# Design review: a nanobody against a DinB family protein

The target is a DinB family protein from a Candidatus Sumerlaeia bacterium.

Target sequence: MTREDFLHYAAGVYHGTRSVLRAVPADQLDHRPRPGMMSIGQLIRHLASATASPFKYVLENPGPAPGAGPQLPPVDFYKPYDTVQEALEHLDRDEKSLRETVMAMTEEEFQTRDVRPPWMPHAMKVWHFALDMVDHQSSHRMQLFQYLRCLGLPVNTFTLYGAG

Starting nanobody, numbered sequentially along the chain: QVQLQESGGGLEQAGDSLRLSCAASGLTLSDYAMGWFRQAPGKEREFVAYINRKGDDTYYTNSVKGRFTISRDNAKNTVYLQMNSLKPEDTAVYYCARLWKDEDTGGPPFVSYWGQGTQVTVSS

In silico complex, binder last:
Amino acid sequence: MTREDFLHYAAGVYHGTRSVLRAVPADQLDHRPRPGMMSIGQLIRHLASATASPFKYVLENPGPAPGAGPQLPPVDFYKPYDTVQEALEHLDRDEKSLRETVMAMTEEEFQTRDVRPPWMPHAMKVWHFALDMVDHQSSHRMQLFQYLRCLGLPVNTFTLYGAG
Amino acid sequence: QVQLQESGGGLEQAGDSLRLSCAASGLTLSDYAMGWFRQAPGKEREFVAYINRKGDDTYYTNSVKGRFTISRDNAKNTVYLQMNSLKPEDTAVYYCARLWKDEDTGGPPFVSYWGQGTQVTVSS
């Protein structure tokens, strides 16, 4: 997978994520489908900031920090956004940051460099880790889509992929 | 080399107060956001408190809000955790942590360096 092929694929996922975010009612950010699940506000904060930043963190911090322990912040560390527009603005910065980070690498580095995310038991190639981070965004996009379906909103597959 | 050294831990009774300090050597703390984490026996290490580089933005886990205060003195290259109204469930090893934060995206911080830890024990 070339850097340009990856970024083309990633752009499609970001487009779908924007489509689902735009369907979020502005007054539902405190809504939870059930006790113990994230609120919509927590989920859109996580969704808008969980692709480029962990990718960059792993590239800049190539091993676990000394002293062993969790490397990821807990979910409640994510301060909820006040608005859906904030989530959209952060998602735009996340996409720009991902593009810049990937394009700063050579094709050889993208194809052959090993990284070890602290939540993974072994090393993987940078291109594979990049795909995993975009796949993670797609999973949370589906989670948000299902929250909106549970609210009874008229969202469908065209909303999910930004095809409408 | 880089070192984060916690101090001020000890044995306290419920309702008491305690102040933890984290002194850094080999790095300038004003360049970094900082955090406190804790690990109770048999549990995973959990987030407690966050402070940004300037000290004007803080964040706390729900179980300590209103009781704990994170602060920093960049001139002394030190971070503090003031722990008031201690409870037995606060018993843990407390870790100071240097954080990595992506300023371009506003994403959440990640731990880039752990301190050595200091034991806090609260008896009922």
């Amino acid at each position: 997978m070339t850097r340009e092929d990856f970024l083309h694929y990633a752009a499609g996922v970001y487009h779908g994520t924007r489509s689902v975010l735009r369907a979020v009612p502005a007054d539902q950010l405190d809504h939870r489908p059930r006790p113990g699940m994230m609120s919509i506000g927590q989920l859109i904060r996580h969704l808008a900031s969980a692709t480029a930043s962990p990718f960059k963190y792993v590239l800049e911090n190539p091993g676990p920090a000394p002293g062993a322990g969790p490397q990821l912040p807990p979910v409640d560390f994510y301060k909820p956004y006040d608005t859906v527009q904030e989530a959209l603005e952060h998602l735009d910065r996340d996409e720009k940051s991902l593009r810049e980070t990937v394009m700063a690498m050579t094709e050889e580095e993208f194809q052959t460099r090993d990284v070890r995310p602290p939540w993974m038991p072994h090393a993987m190639k940078v291109w594979h880790f990049a795909l995993d981070m975009v796949d993670h965004q797609s999973s949370h996009r589906m989670q948000l889509f299902q929250y909106l379906r549970c609210l009874g909103l008229p969202v469908n597959t065209f909303t999910l992929y930004g095809a409408g | 080399q880089v070192q984060l050294q916690e101090s001020g831990g000890g044995l306290e009774q419920a309702g008491d107060s305690l102040r933890l300090s984290c002194a850094a050597s080999g790095l300038t703390l004003s360049d970094y956001a900082m955090g406190w984490f804790r690990q109770a026996p048999g549990k995973e290490r959990e987030f407690v408190a966050y402070i940004n580089r300037k000290g004007d933005d803080t964040y706390y886990t729900n179980s300590v809000k209103g009781r704990f205060t994170i602060s920093r003195d960049n001139a002394k290259n030190t971070v503090y955790l003031q722990m008031n109204s201690l409870k037995p469930e606060d018993t843990a090893v407390y870790y100071c942590a240097r954080l990595w934060k992506d300023e371009d995206t506003g994403g959440p911080p990640f731990v880039s360096y752990w301190g050595q830890g200091t034991q806090v024990t609260v008896s009922s």

All structures and binding effects described here are predicted by computation, not measured experimentally.

## CDR3 and its base

The first candidate changes binder Thr105 to Ser and Gly107 to Pro. It scores below the starting design, which remains the parent sequence. Ser105 keeps the hydrogen bond to target Ser53 but trades contacts with target His90 and Asp94 for a backbone hydrogen bond to target Ser49. Pro107 reaches target Phe77, while the pose shifts and binder Asp102 leaves target Ser53. Proline may restrict a turn that needs flexibility.

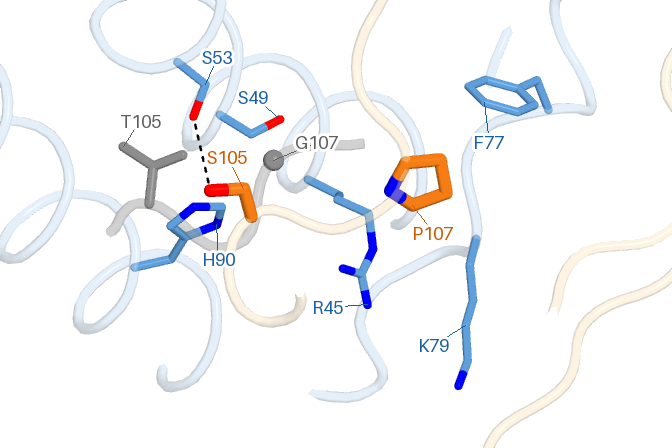
Thr105 to Ser and Gly107 to Pro, with old side chains gray, new ones orange, and target residues including Ser49, Ser53, Phe77 and His90 blue. In every panel, a dashed line is a polar contact in that particular model; a bond that most other predictions lack is treated as absent in the text.

Mutating binder Val111 to Leu and Tyr113 to Leu is predicted to be damaging, and neither is kept. The binder shifts, and the backbone at 111 bonds to target Gln71 instead of target Tyr57, possibly a poor exchange. Position 113 has no persistent contact before or after.

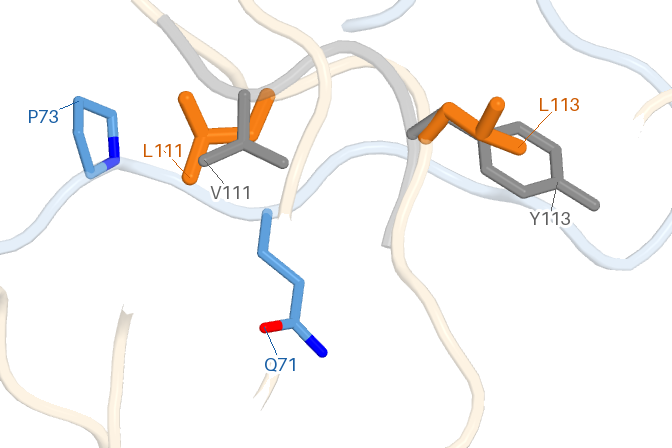
Val111 to Leu and Tyr113 to Leu, with target Gln71 and Pro73.

With binder Gly106 to Arg and Pro108 to Val, the next candidate scores above the parent sequence and replaces it. Gly106 only grazes target Arg45, whereas Arg106 lies against target Phe77 and Lys79 and hydrogen-bonds to both backbones. Position 108 moves from target Tyr78 to the helical Ser49 and Ala50. In the shifted pose, binder Gly107 also bonds to target His46, and binder Asp104 to target His90. Arginine's reach and the removal of a rigid proline may both help seat the loop.

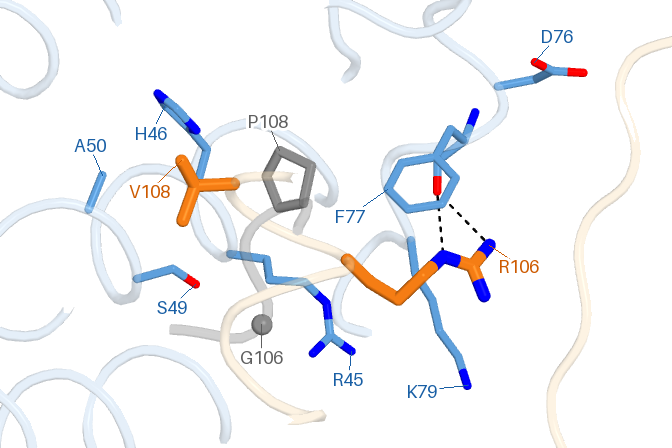
Gly106 to Arg and Pro108 to Val, with target Ser49, Ala50, Phe77 and Lys79.

## CDR2 and the target's Asp76 to Lys79 stretch

In CDR2, Asp57 to Lys and Tyr59 to Asn are predicted to be severely damaging and are discarded. In the parent sequence, Asp57 forms a salt bridge with target Lys79, while Tyr59 bonds to target Asp76 and rests against target Phe77. The candidate cannot be placed reliably, so charge repulsion and lost aromatic packing are only plausible explanations.

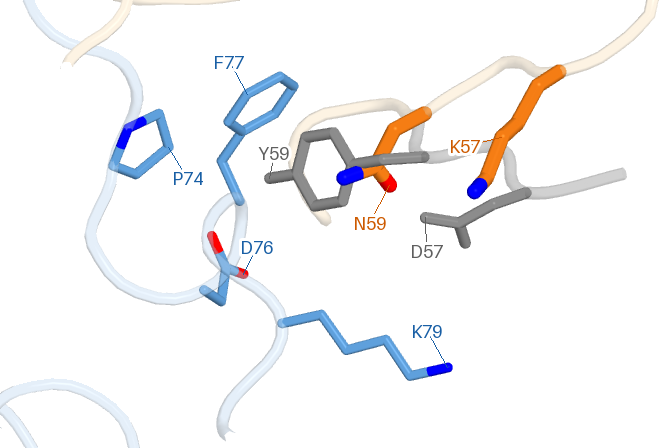
Asp57 to Lys and Tyr59 to Asn, with target Asp76, Phe77 and Lys79.

Reverting binder Arg106 to Gly, together with Ser112 to Ala, scores far below the parent sequence, which stands. The glycine backbone bonds to target His46, but arginine's hold on target Phe77 and Lys79 disappears and the pose moves. Position 112 touches the target only lightly either way, making the lost arginine the likelier cause.

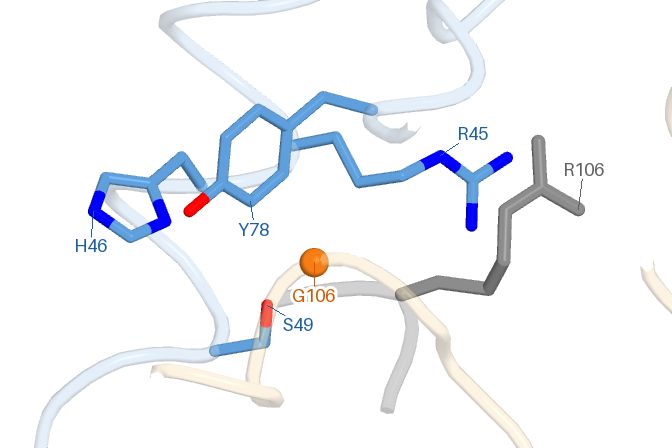
Arg106 to Gly, with target Arg45, His46, Ser49 and Tyr78.

Binder Arg106 to Lys with Phe110 to Ile is predicted to destabilize the complex greatly, and the pair is dropped. Lysine keeps the backbone pairing with target Lys79, but loses target Phe77 and brings its charge close to that of Lys79. Ile110 retains contact with target Tyr57 and Trp119 and adds target Pro54. Positive charge alone may not replace arginine's hydrogen-bonding group, though losing the ring at 110 could also matter.

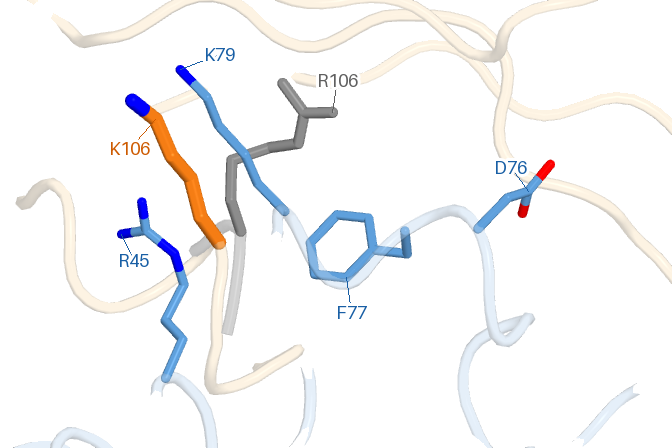
Arg106 to Lys, with target Asp76, Phe77 and Lys79.

## Aromatic contacts around target Tyr57 and Phe77

Ser30 to Gly in CDR1 and Lys101 to Tyr in CDR3 score below the parent sequence and are not adopted. Position 30 makes no lasting contact in either form. Unlike the lysine, Tyr101 engages the target, touching its Phe77 and making a backbone hydrogen bond to its Tyr57. However, the shifted binder loses the bonds from its Trp100, Asp104 and Arg106 to target Ser53, His90 and Lys79, respectively, which may outweigh the gain.

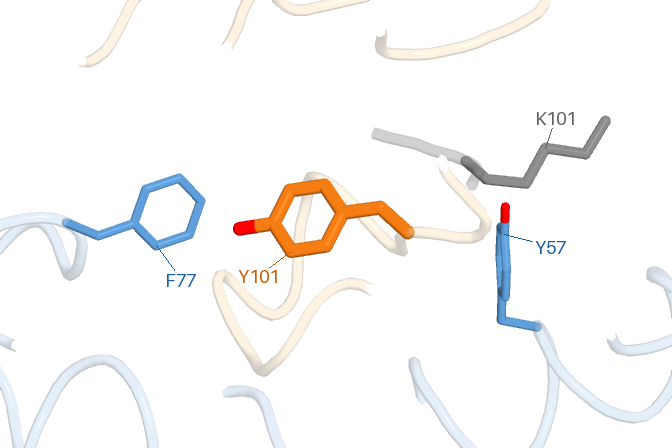
Lys101 to Tyr, with target Tyr57 and Phe77.

Combining binder Trp100 to Phe with Arg106 to Gly is predicted to be highly damaging, so the parent sequence stays. No dependable pose emerges. Phenylalanine cannot donate tryptophan's hydrogen bond to target Ser53, and glycine has no side chain to lay against target Phe77 and Lys79. Either loss could contribute.

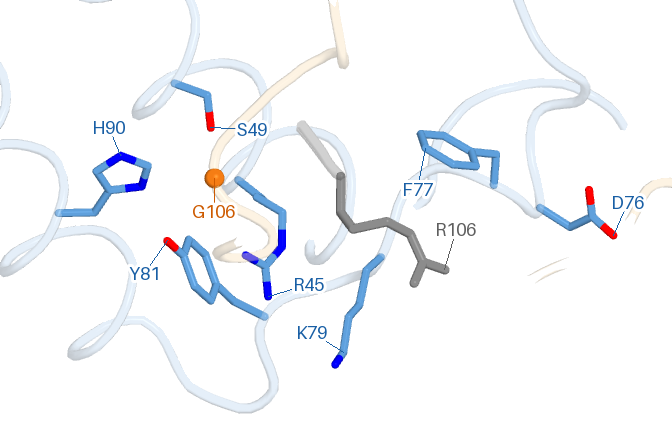
Arg106 to Gly laid onto the parent's pose, with target Arg45, Phe77 and Lys79.

Binder Tyr59 to Phe and Ser112 to Ala are predicted to be tolerated, scoring about level with the parent sequence without replacing it. Phe59 gives up the hydrogen bond to target Asp76, yet still lies against that residue and target Phe77, and adds target Pro74. Ala112 merely brushes the target. This suggests that the ring at 59 matters more than its hydroxyl.

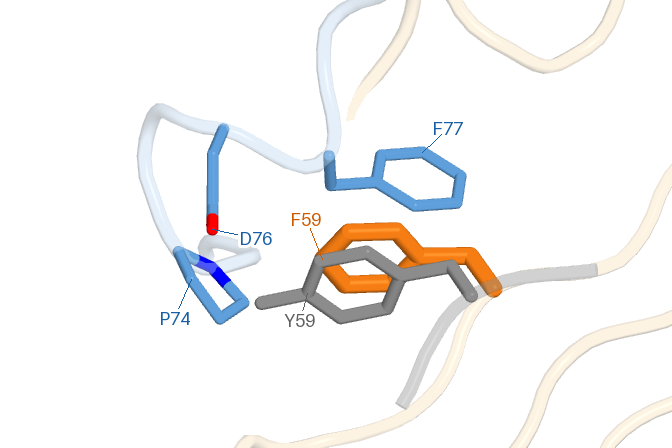
Tyr59 to Phe, with target Pro74, Asp76 and Phe77.

## The acidic part of CDR3

Changing binder Glu103 to Ser and Arg106 to Val puts the candidate far below the parent sequence, and it is set aside. Glu103 had a hydrogen bond to target His90 and a salt bridge with target Arg93. Serine lacks that charge, and valine lacks arginine's reach toward the backbone of target Phe77. Without a trustworthy pose, both explanations remain inferences.

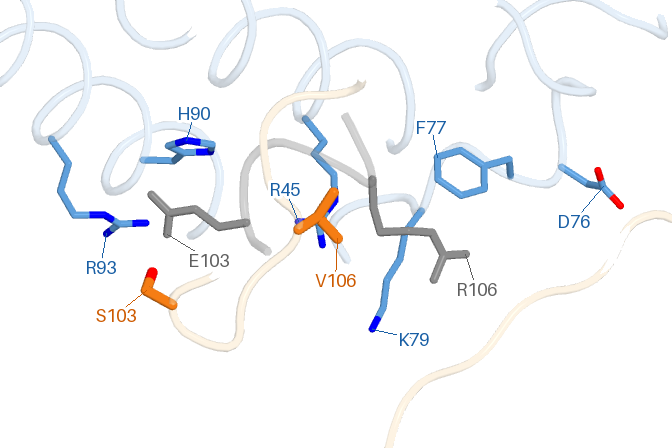
Glu103 to Ser and Arg106 to Val laid onto the parent's pose, with target Phe77, Lys79, His90 and Arg93.

Binder Glu103 to Thr and Asp104 to Leu are predicted to destabilize the complex strongly, and neither carries forward. Thr103 loses target His90 and Arg93. Leu104 only skims target His90, where aspartate bonded to both it and target Ser53. Binder Arg106 also loses its backbone pairing with target Lys79. This polar patch appears to favor acidic partners, although the individual effects are not separated.

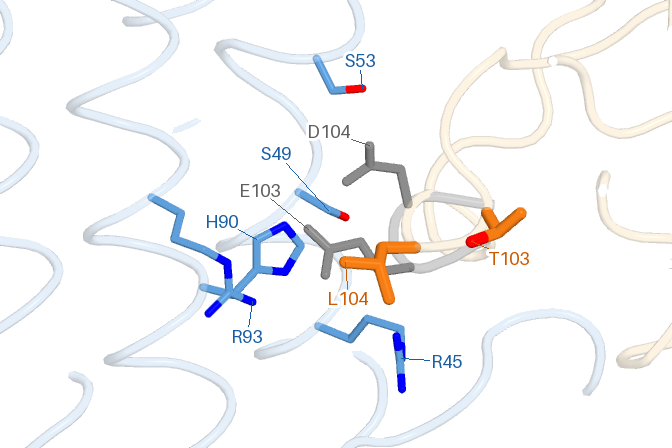
Glu103 to Thr and Asp104 to Leu, with target Ser53, His90 and Arg93.

## CDR3 between the target helix and the Gln71 loop

Binder Val108 to Ile with Pro109 to Leu is predicted to be advantageous, and this candidate becomes the parent sequence. Ile108 keeps valine's contacts with target Ser49 and Ala50. Leu109 still meets target Pro73 and Phe77, leaves target Tyr78, and gains packing and a backbone pairing with target Gln71. Unlike proline, leucine has a backbone NH to donate, which may explain part of the gain.

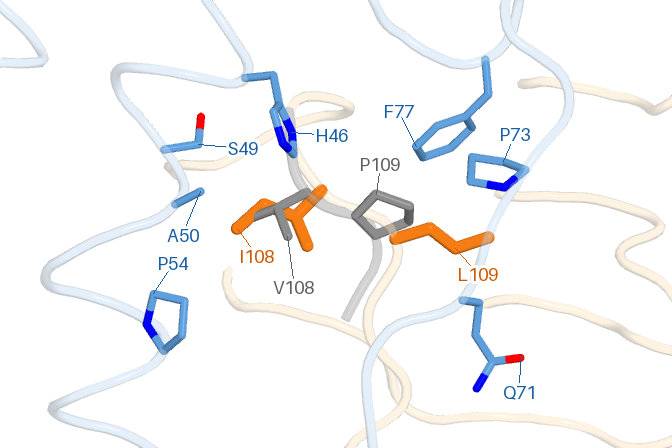
Val108 to Ile and Pro109 to Leu, with target Ser49, Ala50, Gln71, Pro73 and Phe77.

A candidate carrying binder Leu109 to Val and Tyr113 to Ile scores far below the new parent sequence and is dropped. Val109 keeps all of leucine's partners, while Ile113 loses target Ala65. Elsewhere, binder Glu103 loses its salt bridge with target Arg93, and binder Arg106 its backbone pairing with target Lys79. The local contacts alone do not explain so large a decline.

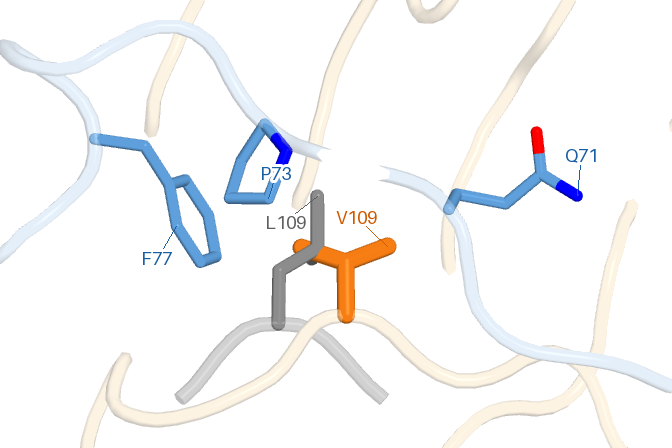
Leu109 to Val, with target Gln71, Pro73 and Phe77.

Mutating binder Ile108 to Gly and Ser112 to Asp is predicted to be roughly neutral, leaving the parent sequence in place. Gly108 gives up target Ser49 and Ala50, while Asp112 stays against target Tyr57 without serine's backbone hydrogen bond. New contacts from binder Asp104 to target Arg45 and binder Trp114 to target Gln71 may compensate.

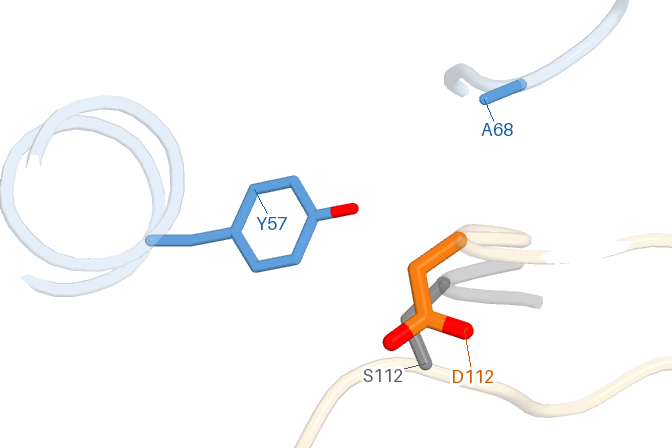
Ser112 to Asp, with target Tyr57 and Ala68.

## CDR2 and the CDR3 turn

Binder Tyr59 to Lys and Gly107 to Thr are predicted to be severely damaging and are not kept. Lys59 bonds to the backbone of target Asp76, but loses the aromatic packing and sits near the like-charged target Lys79. As the pose shifts, Thr107 meets target Arg45 and Tyr78 in place of glycine's backbone bond to target His46. Repulsion and a crowded turn may both contribute.

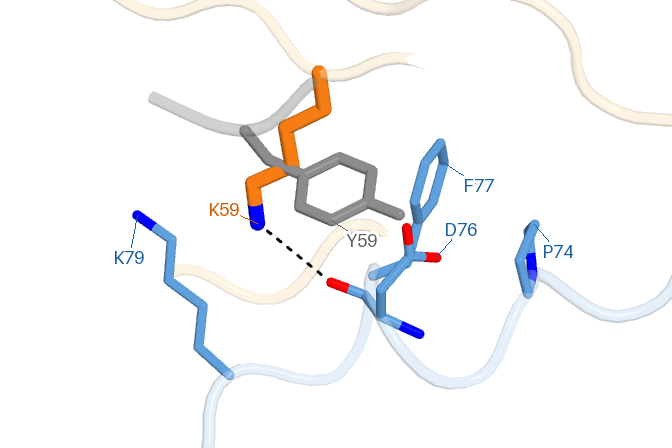
Tyr59 to Lys, with target Asp76, Phe77 and Lys79.

## The whole interface

The best design carries Gly106 to Arg, Pro108 to Ile (by way of Val) and Pro109 to Leu. It scores far above the starting design, and its interface is predicted with confidence.

Final sequence: QVQLQESGGGLEQAGDSLRLSCAASGLTLSDYAMGWFRQAPGKEREFVAYINRKGDDTYYTNSVKGRFTISRDNAKNTVYLQMNSLKPEDTAVYYCARLWKDEDTRGILFVSYWGQGTQVTVSS

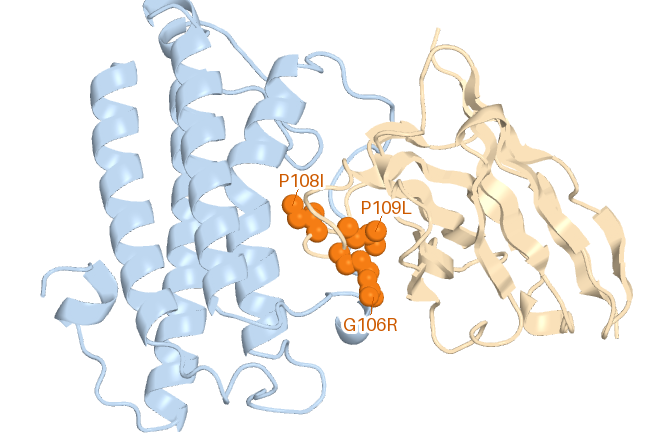
The final complex, with the target pale blue, the binder pale orange and side chains that differ from the start as orange spheres.

The predictions favor a binder that surrounds target Phe77 with its own Phe47, Tyr50, Arg106, Leu109 and an aromatic residue at 59. Arg106 has the most consistent support, since every candidate replacing it scores far lower, though always alongside another mutation. They also favor acidic binder residues at 103 and 104 facing target Arg93 and His90, glycine at 107 beside target His46, and binder Trp100 and Phe110 against target Tyr57.

Binder positions 108 and 112 and the hydroxyl of Tyr59 appear more forgiving. With the caution that all mutations come in pairs, the predictions disfavor lysine near target Lys79, side chains at binder position 107, removal of the acidic pair, and aliphatic replacements for binder Tyr113.